A nanobody against bacterial 6-carboxy-5,6,7,8-tetrahydropterin synthase

Target, 6-carboxy-5,6,7,8-tetrahydropterin synthase: MFRVTVTKSFSAAHALKIGGKCEDLHGHNFKVDVTVEGRKLSPEGLLIDFRDLKKWTVEVLDELDHKYLNELAPFSGDCATSERVARFIFESLAARMKGHAARIAEVTVWESDNARVSYTGETR

Starting nanobody: QVQLQESGGGLVQAGGSLRLSCAASGSISDFNFLTWYRQAPGKQREWVATMVFGAYLIYASSVEGRFTLSRDNAKNTVYLQMNSLKPEDTAVYYCNLRQSRKDYWGQGTQVTVSS

Modelled complex:
């Protein structure tokens, strides 16, 4: 089983629940690790082209970058927690890679050097 | 430049169904985000549903299980199937297509659900 990871970042603000309300606004530079896995290599010996995986990751992160996440469509009506951000990135990339031999294995989102959330999908 | 036209709105009894269409003047396969919003009189615009990269479907909790988002790339059309309609679903419904921070909006179609 091969695993390929790319790391990208974006900057955004979000509010988290305090007393059942989304009201503690703060900003982060989010670091994001995207991991793809699989057993089958291309004729060129690649699980996936890093350039493609980086490009697709940037396409997803650009929709979040320099935004107030709680107001974005995917998070509207609830708080944009790091858990929901990680799931959004994972599921968006899974959709982008539909039909590819490799699959998204894990997305990790760091809000700081000391705090991170990982999502591995519902079927692991 | 892409132009969008919503259709399929109208008056319907509570419990009924409508299918909204959003016809684009160009290819919809180029857009990363295909979204429906709605706005009731005197209220802020509310997100309804989004299709991400043509496959990942996300719904507002108020409509989940009742509304279904779909598309037909050959017809350059996005659909919103609305079942089990409630008076609270009364609004103007807007289609939005988005690619790399470019947004395109339709003019809206009125949906009215009577009790």
């Amino acid at each position: 089983m091969f695993r390929v990871t790319v790391t990208k970042s974006f900057s955004a603000a979000h509010a988290l629940k305090i007393g059942g309300k989304c009201e503690d606004l703060h900003g982060h530079n989010f670091k994001v690790d995207v991991t793809v896995e699989g057993r089958k290599l291309s004729p060129e010996g690649l699980l996936i082209d890093f350039r493609d995986l980086k490009k697709w990751t940037v396409e997803v992160l650009d929709e979040l970058d320099h935004k107030y996440l709680n107001e974005l469509a995917p998070f509207s009506g609830d708080c944009a927690t790091s858990e929901r951000v990680a799931r959004f990135i994972f599921e968006s990339l899974a959709a982008r890679m539909k039909g590819h031999a490799a699959r998204i294995a894990e997305v990790t989102v760091w809000e700081s050097d000391n705090a991170r959330v990982s999502y591995t999908g519902e079927t692991r | 430049q892409v132009q969008l036209q919503e259709s399929g709105g109208g008056l319907v009894q509570a419990g009924g169904s409508l299918r909204l269409s959003c016809a684009a003047s160009g290819s919809i396969s180029d857009f990363n985000f295909l979204t429906w919003y709605r706005q009731a009189p005197g209220k802020q615009r509310e997100w309804v549903a989004t299709m991400v990269f043509g496959a990942y479907l996300i719904y507002a909790s108020s409509v989940e299980g009742r509304f279904t988002l779909s598309r037909d790339n050959a017809k350059n059309t996005v659909y919103l199937q609305m079942n089990s309609l409630k008076p609270e679903d009364t609004a103007v419904y807007y289609c939005n297509l988005r690619q790399s921070r470019k947004d395109y909006w339709g003019q809206g179609t009125q949906v009215t659900v009577s009790s």

The site spans two helical stretches of the target, one bearing E59, V60, D62 and E63, the other R87, F88, E91, S92, A95 and R96, together with the loop residues K67, L72, A73, P74, S76 and G77. The starting binder meets it mainly through CDR2, with help from F33 in CDR1, W47 in the framework and R98 in CDR3. Both chains are numbered sequentially, without an antibody numbering scheme.

None of these nanobodies has been made or assayed; all structures and binding effects are computed. Each mutant is compared with the parent sequence, meaning the best design up to that point.

1. F53R/S100N is predicted to diminish binding. In the parent, F53 of CDR2 lies against target V60, S92, A95 and R96, while S100 of CDR3 only grazes target E63. The mutant cannot be placed reliably on the target. Trading an aromatic ring for a positive charge beside target R96 is a plausible cause, though the two substitutions are not separated here.

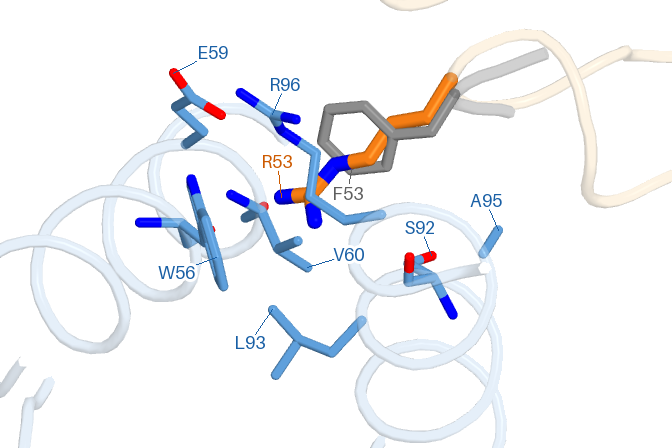
F53R overlaid on the parent complex near target V60, S92, A95 and R96, with the old side chain gray, the new one orange and target residues blue. Only one of the repeated predictions is pictured each time, with dashes for its possible hydrogen bonds; the description keeps to bonds found in a majority of the models.

2. With Y56K, predicted affinity decreases. The CDR2 tyrosine rests on target F88 and E91, and with lysine no dependable binding mode emerges. Lysine could in principle pair with E91, but a flexible chain probably cannot replace the broad face that a ring offers to F88.

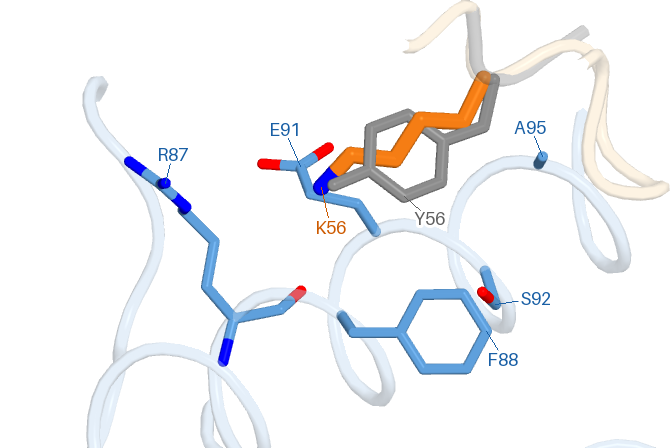
Y56K overlaid on the parent complex, with target R87, F88, E91, S92 and A95.

3. F33W/F53W/I58T is expected to be a much stronger binder, and it becomes the parent sequence. The nanobody shifts on the target. In CDR1, W33 keeps the phenylalanine's contacts with target E63 and F88 and also reaches P74. In CDR2, W53 only brushes target A95, and T58 gives up the isoleucine's hold on P74 and F88. Binder T35 and T50 now meet target A73, and W47 moves from A73 to G77, while binder V52 and A55 leave S92 and A95. The larger indole at 33 may bridge helix and loop better, but the gain cannot be assigned to one substitution.

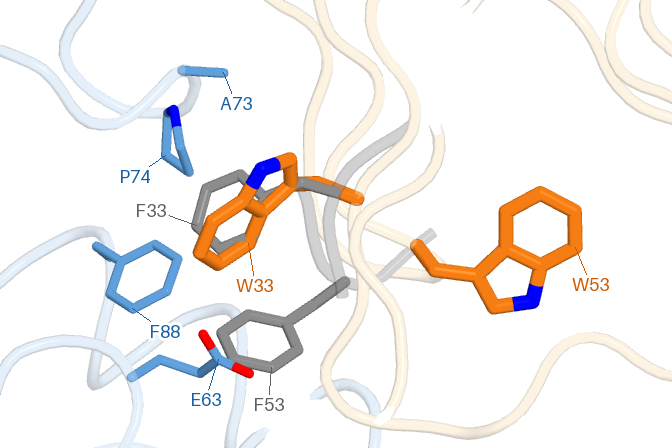
F33W and F53W, with the earlier binder superposed on the new complex and target E63, A73, P74 and F88 drawn.

4. The reversion W53F is computed to be strongly unfavorable. Where tryptophan just reaches target A95, phenylalanine lies against E59, V60, S92 and R96. The binder shifts again: T35 and T50 lose target A73, and W47 returns there from G77, while A55 regains A95 and the S100 backbone hydrogen-bonds to E63. Tryptophan is thus preferred in this background, although its own contacts do not explain why. It may influence how the whole nanobody sits.

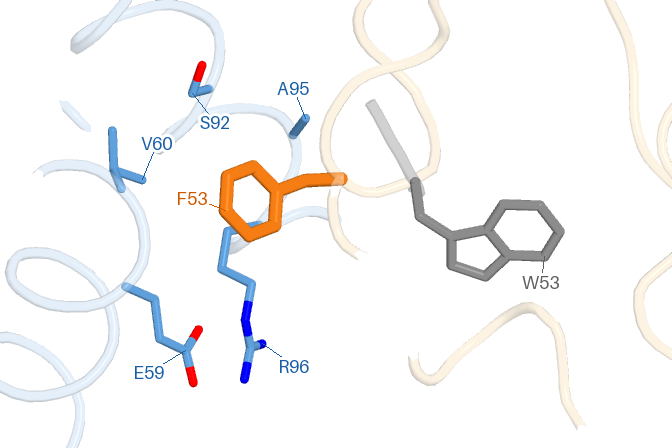
W53F, with the earlier binder superposed on the new complex and target E59, V60, S92, A95 and R96 drawn.

5. G54K/R98W is predicted to be very damaging. Binder G54 lies at the edge of target A95, and R98 forms a salt bridge with target E63 despite the like charge of K67 nearby. No convincing complex is found for the mutant. Tryptophan cannot keep the ion pair, and lysine adds bulk and charge where CDR2 had no side chain; either could be responsible.

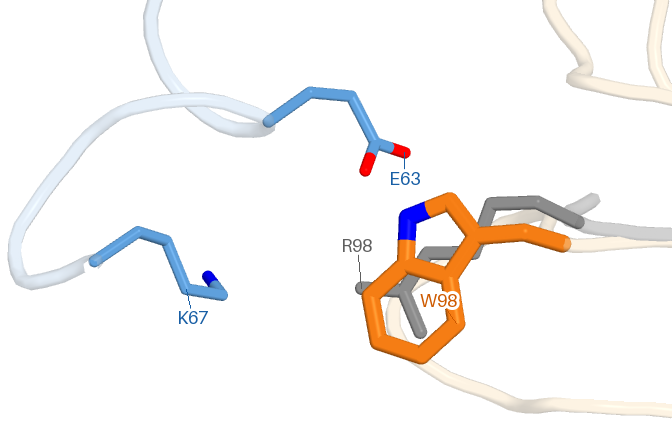
R98W overlaid on the parent complex, beside target E63 and K67.

6. For A55V/Y56E, predicted affinity falls sharply. Both parent residues touch target E91, with Y56 also covering F88, and the mutant's position on the target is uncertain. Glutamate removes the ring and brings a negative charge toward E91, which probably costs binding, although crowding by the branched valine may contribute.

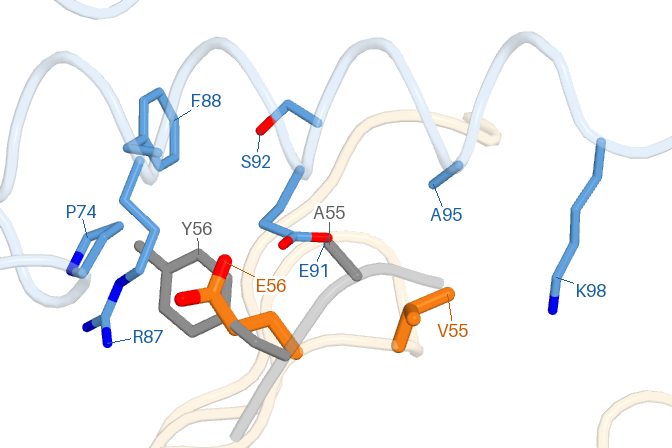
A55V and Y56E overlaid on the parent complex, with target R87, F88, E91, S92 and A95.

7. T58I/R101Q is predicted to boost binding and is carried forward. Threonine 58 has no lasting contact, whereas the restored isoleucine meets target P74. In CDR3, R101 holds a positive charge near target K67. The neutral Q101 instead hydrogen-bonds to K67 and to the backbone of D62, and its own backbone bonds to E63. Elsewhere, binder W53 gains target R96, A55 moves from E91 to A95, and T50 loosens from A73. Relief of repulsion and renewed nonpolar contact are both reasonable sources of the gain.

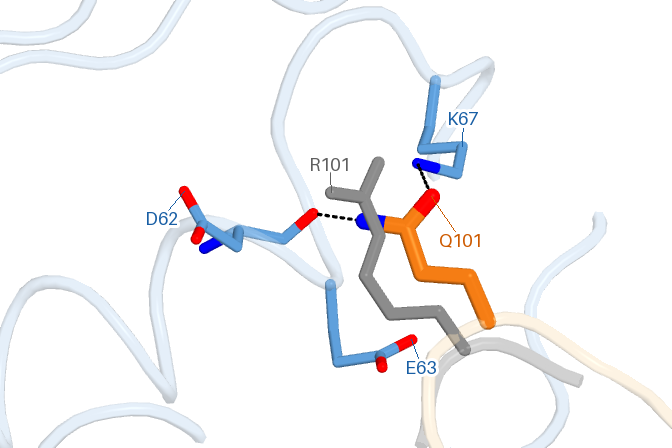
R101Q with target D62, E63 and K67.

8. W53Q/I58Q is expected to be a far weaker binder. In the current parent, W53 lies across target V60, S92 and R96, and I58 sits on P74. The glutamines make only glancing contact, Q53 with A95 and Q58 with P74 and R84. The binder shifts, and its N32 loses a hydrogen bond to target E63 while V52 leaves P74. Flexible polar amides appear to be poor replacements for this pair of hydrophobic side chains.

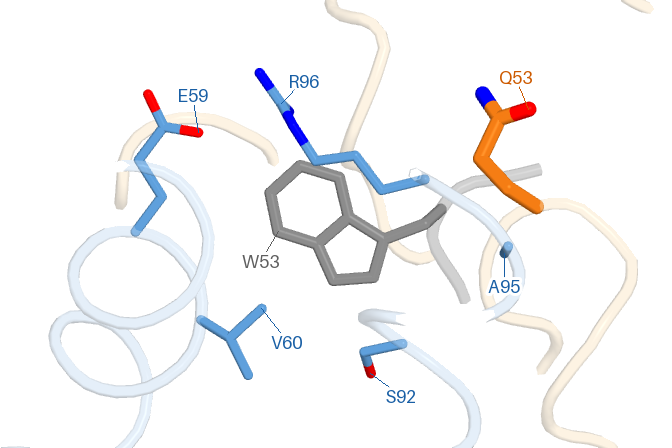
W53Q with target E59, V60, S92, A95 and R96.

9. W33R/T50F is computed to be highly unfavorable. Binder W33 spans target E63, P74 and F88, while T50 of CDR2 lightly touches A73 and P74. The mutant has no well-defined binding mode. Arginine might pair with E63 but would probably cover the proline and phenylalanine less well, and a ring at 50 may not fit beside the target loop.

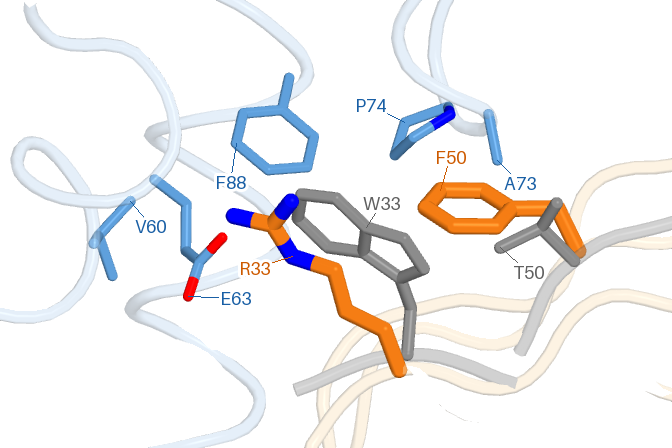
W33R and T50F overlaid on the parent complex, with target V60, E63, A73, P74 and F88.

10. T50I/S100E is predicted to diminish binding greatly. The parent residues make only marginal contacts, T50 with target A73 and P74 and S100 with E63, yet the mutant cannot be positioned with confidence. Glutamate may be repelled by E63, or isoleucine may crowd the loop. A lightly engaged position is not necessarily free to vary.

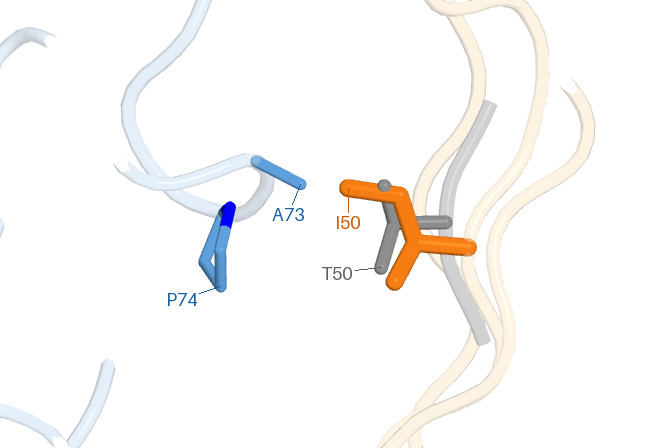
T50I with target A73 and P74.

11. Predicted affinity decreases steeply with T35M/I58G. Binder T35 in CDR1 and I58 in CDR2 rest on target A73 and P74, respectively, and no reliable complex remains. Glycine removes a side chain and may loosen its strand, while methionine needs more room than threonine. Since the gain in mutant 3 came despite losing the P74 contact at 58, that loss alone seems an incomplete explanation.

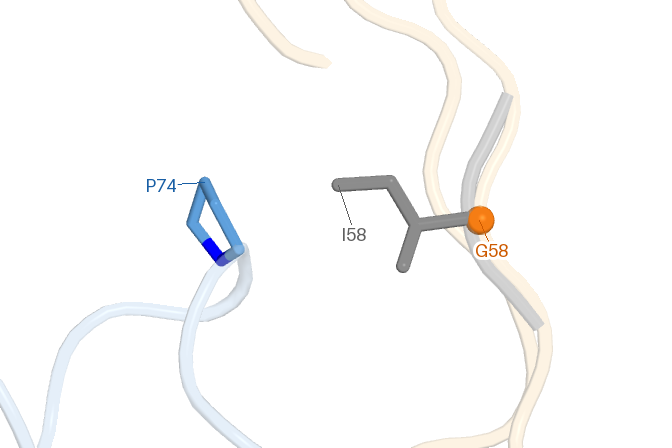
I58G overlaid on the parent complex, beside target P74.

12. W53R on its own is predicted to be severely damaging. Tryptophan covers target V60, S92 and R96, whereas the arginine mutant finds no dependable placement. This isolates a residue also present in mutant 1, and suggests that a partly nonpolar patch bordered by R96 suits an indole much better than another positive charge.

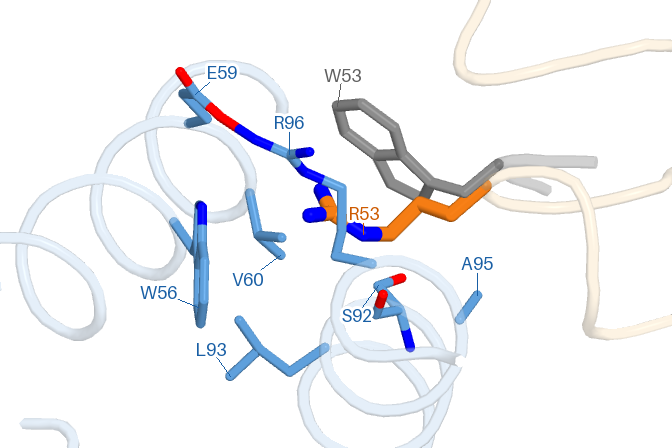
W53R overlaid on the parent complex, with target V60, S92, A95 and R96.

13. Y56S/R98I is expected to bind much more weakly. It removes both the ring lying on target F88 and E91 and the charge paired with target E63, and the modelled complex becomes unreliable. The result agrees with the earlier replacements at 56 and 98, but does not show which loss costs more.

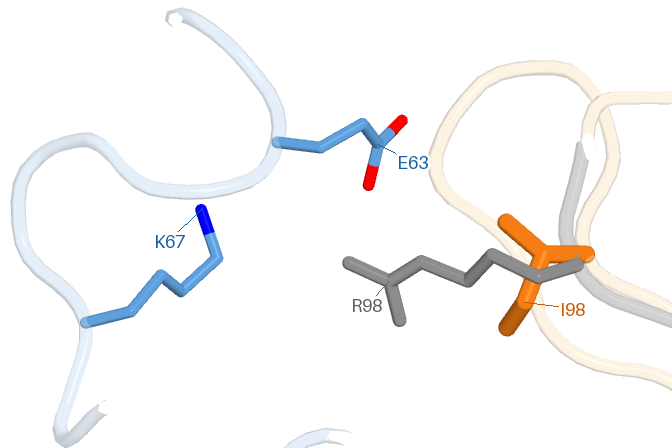
R98I overlaid on the parent complex, beside target E63 and K67.

14. N32S is predicted to be advantageous, and this mutant becomes the parent sequence. Like asparagine, the CDR1 serine touches target E63 and hydrogen-bonds to it. The difference appears at binder Q101, which now also nestles against target D62 and E63. The smaller side chain may let CDR3 settle closer to the helix while preserving the hydrogen bond.

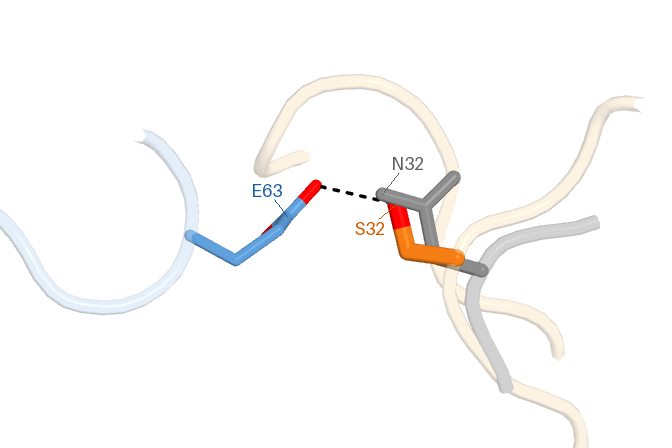
N32S with target E63.

15. With T35P/V52T, predicted affinity decreases markedly. P35 still touches target A73, and T52 keeps the valine's contact with F88 while adding P74. Binder W33 and T50 gain contact with A73, T50 also through a hydrogen bond to its backbone. However, W53 loses target V60 and S92, and A55 loses A95. Gains on the loop apparently fail to offset losses on the helices. Proline may distort its strand, or the threonine hydroxyl may sit poorly against F88.

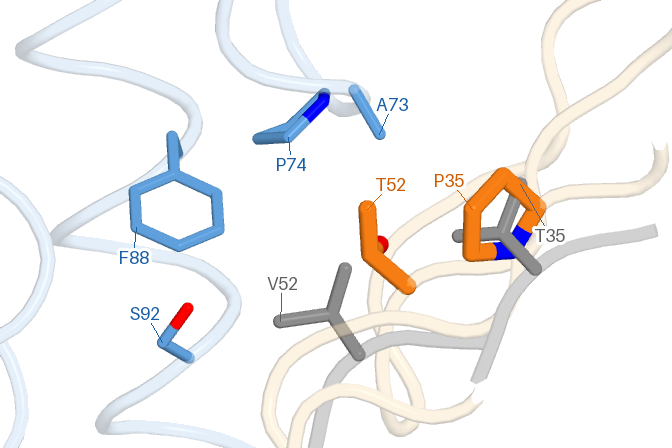
T35P and V52T with target A73, P74, F88 and S92.

16. S100R is predicted to be tolerated, with essentially no change in binding, and the parent is kept. Serine and arginine both hydrogen-bond to target E63 through the binder's backbone, an interaction that needs no particular side chain. The added charge forms no salt bridge.

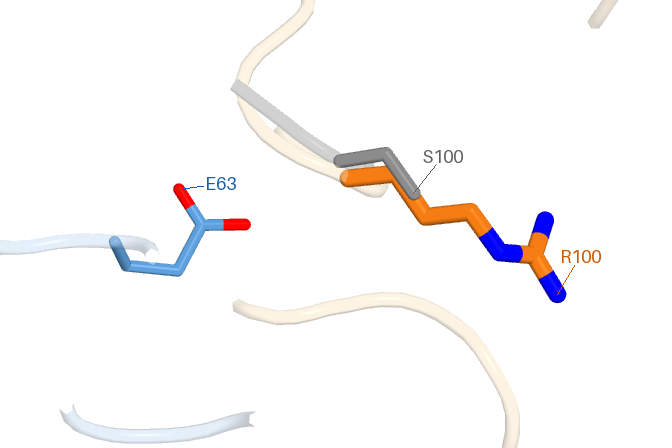
S100R with target E63.

The best design overall is mutant 14, which differs from the start by N32S/F33W/F53W/R101Q. It is expected to be a much stronger binder than the starting nanobody, and its interface is modelled with confidence.

Final nanobody: QVQLQESGGGLVQAGGSLRLSCAASGSISDFSWLTWYRQAPGKQREWVATMVWGAYLIYASSVEGRFTLSRDNAKNTVYLQMNSLKPEDTAVYYCNLRQSQKDYWGQGTQVTVSS

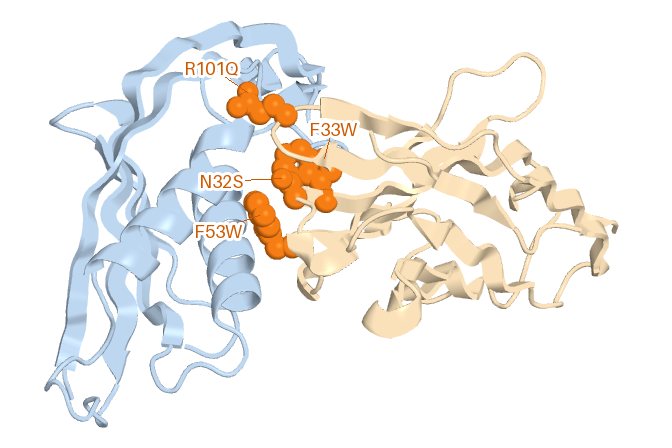
The whole final complex, with the target pale blue, the binder pale orange and the side chains that differ from the start as orange spheres.

The predictions favor a binder that covers the target's nonpolar surface with aromatic rings. W33 spans target E63, L72, P74 and F88; W53 lies over E59, V60, S92 and R96; and Y56 rests on F88 and E91. The evidence is most direct at 53, where phenylalanine and arginine each lower predicted affinity, and at 56, where lysine does. Around these rings, the favored design has modest side chains: T35 by target A73, T50 near the same loop, V52 on F88, A55 on A95 and I58 on P74.

At the polar edge, the predictions favor surrounding target E63 with a small hydrogen-bond donor at binder position 32, an arginine at 98 and backbone hydrogen bonds from 100 and 101. A neutral amide at 101 suits the neighboring target K67, and position 100 accepts serine or arginine. They argue against positive charges in place of the rings at 53 and 56. Less certainly, because these changes come only in pairs, they also discourage replacing W33 or R98, placing acids near target E63 or E91, adding bulk at 35, 50, 54 or 55, and putting proline at 35 or glycine at 58.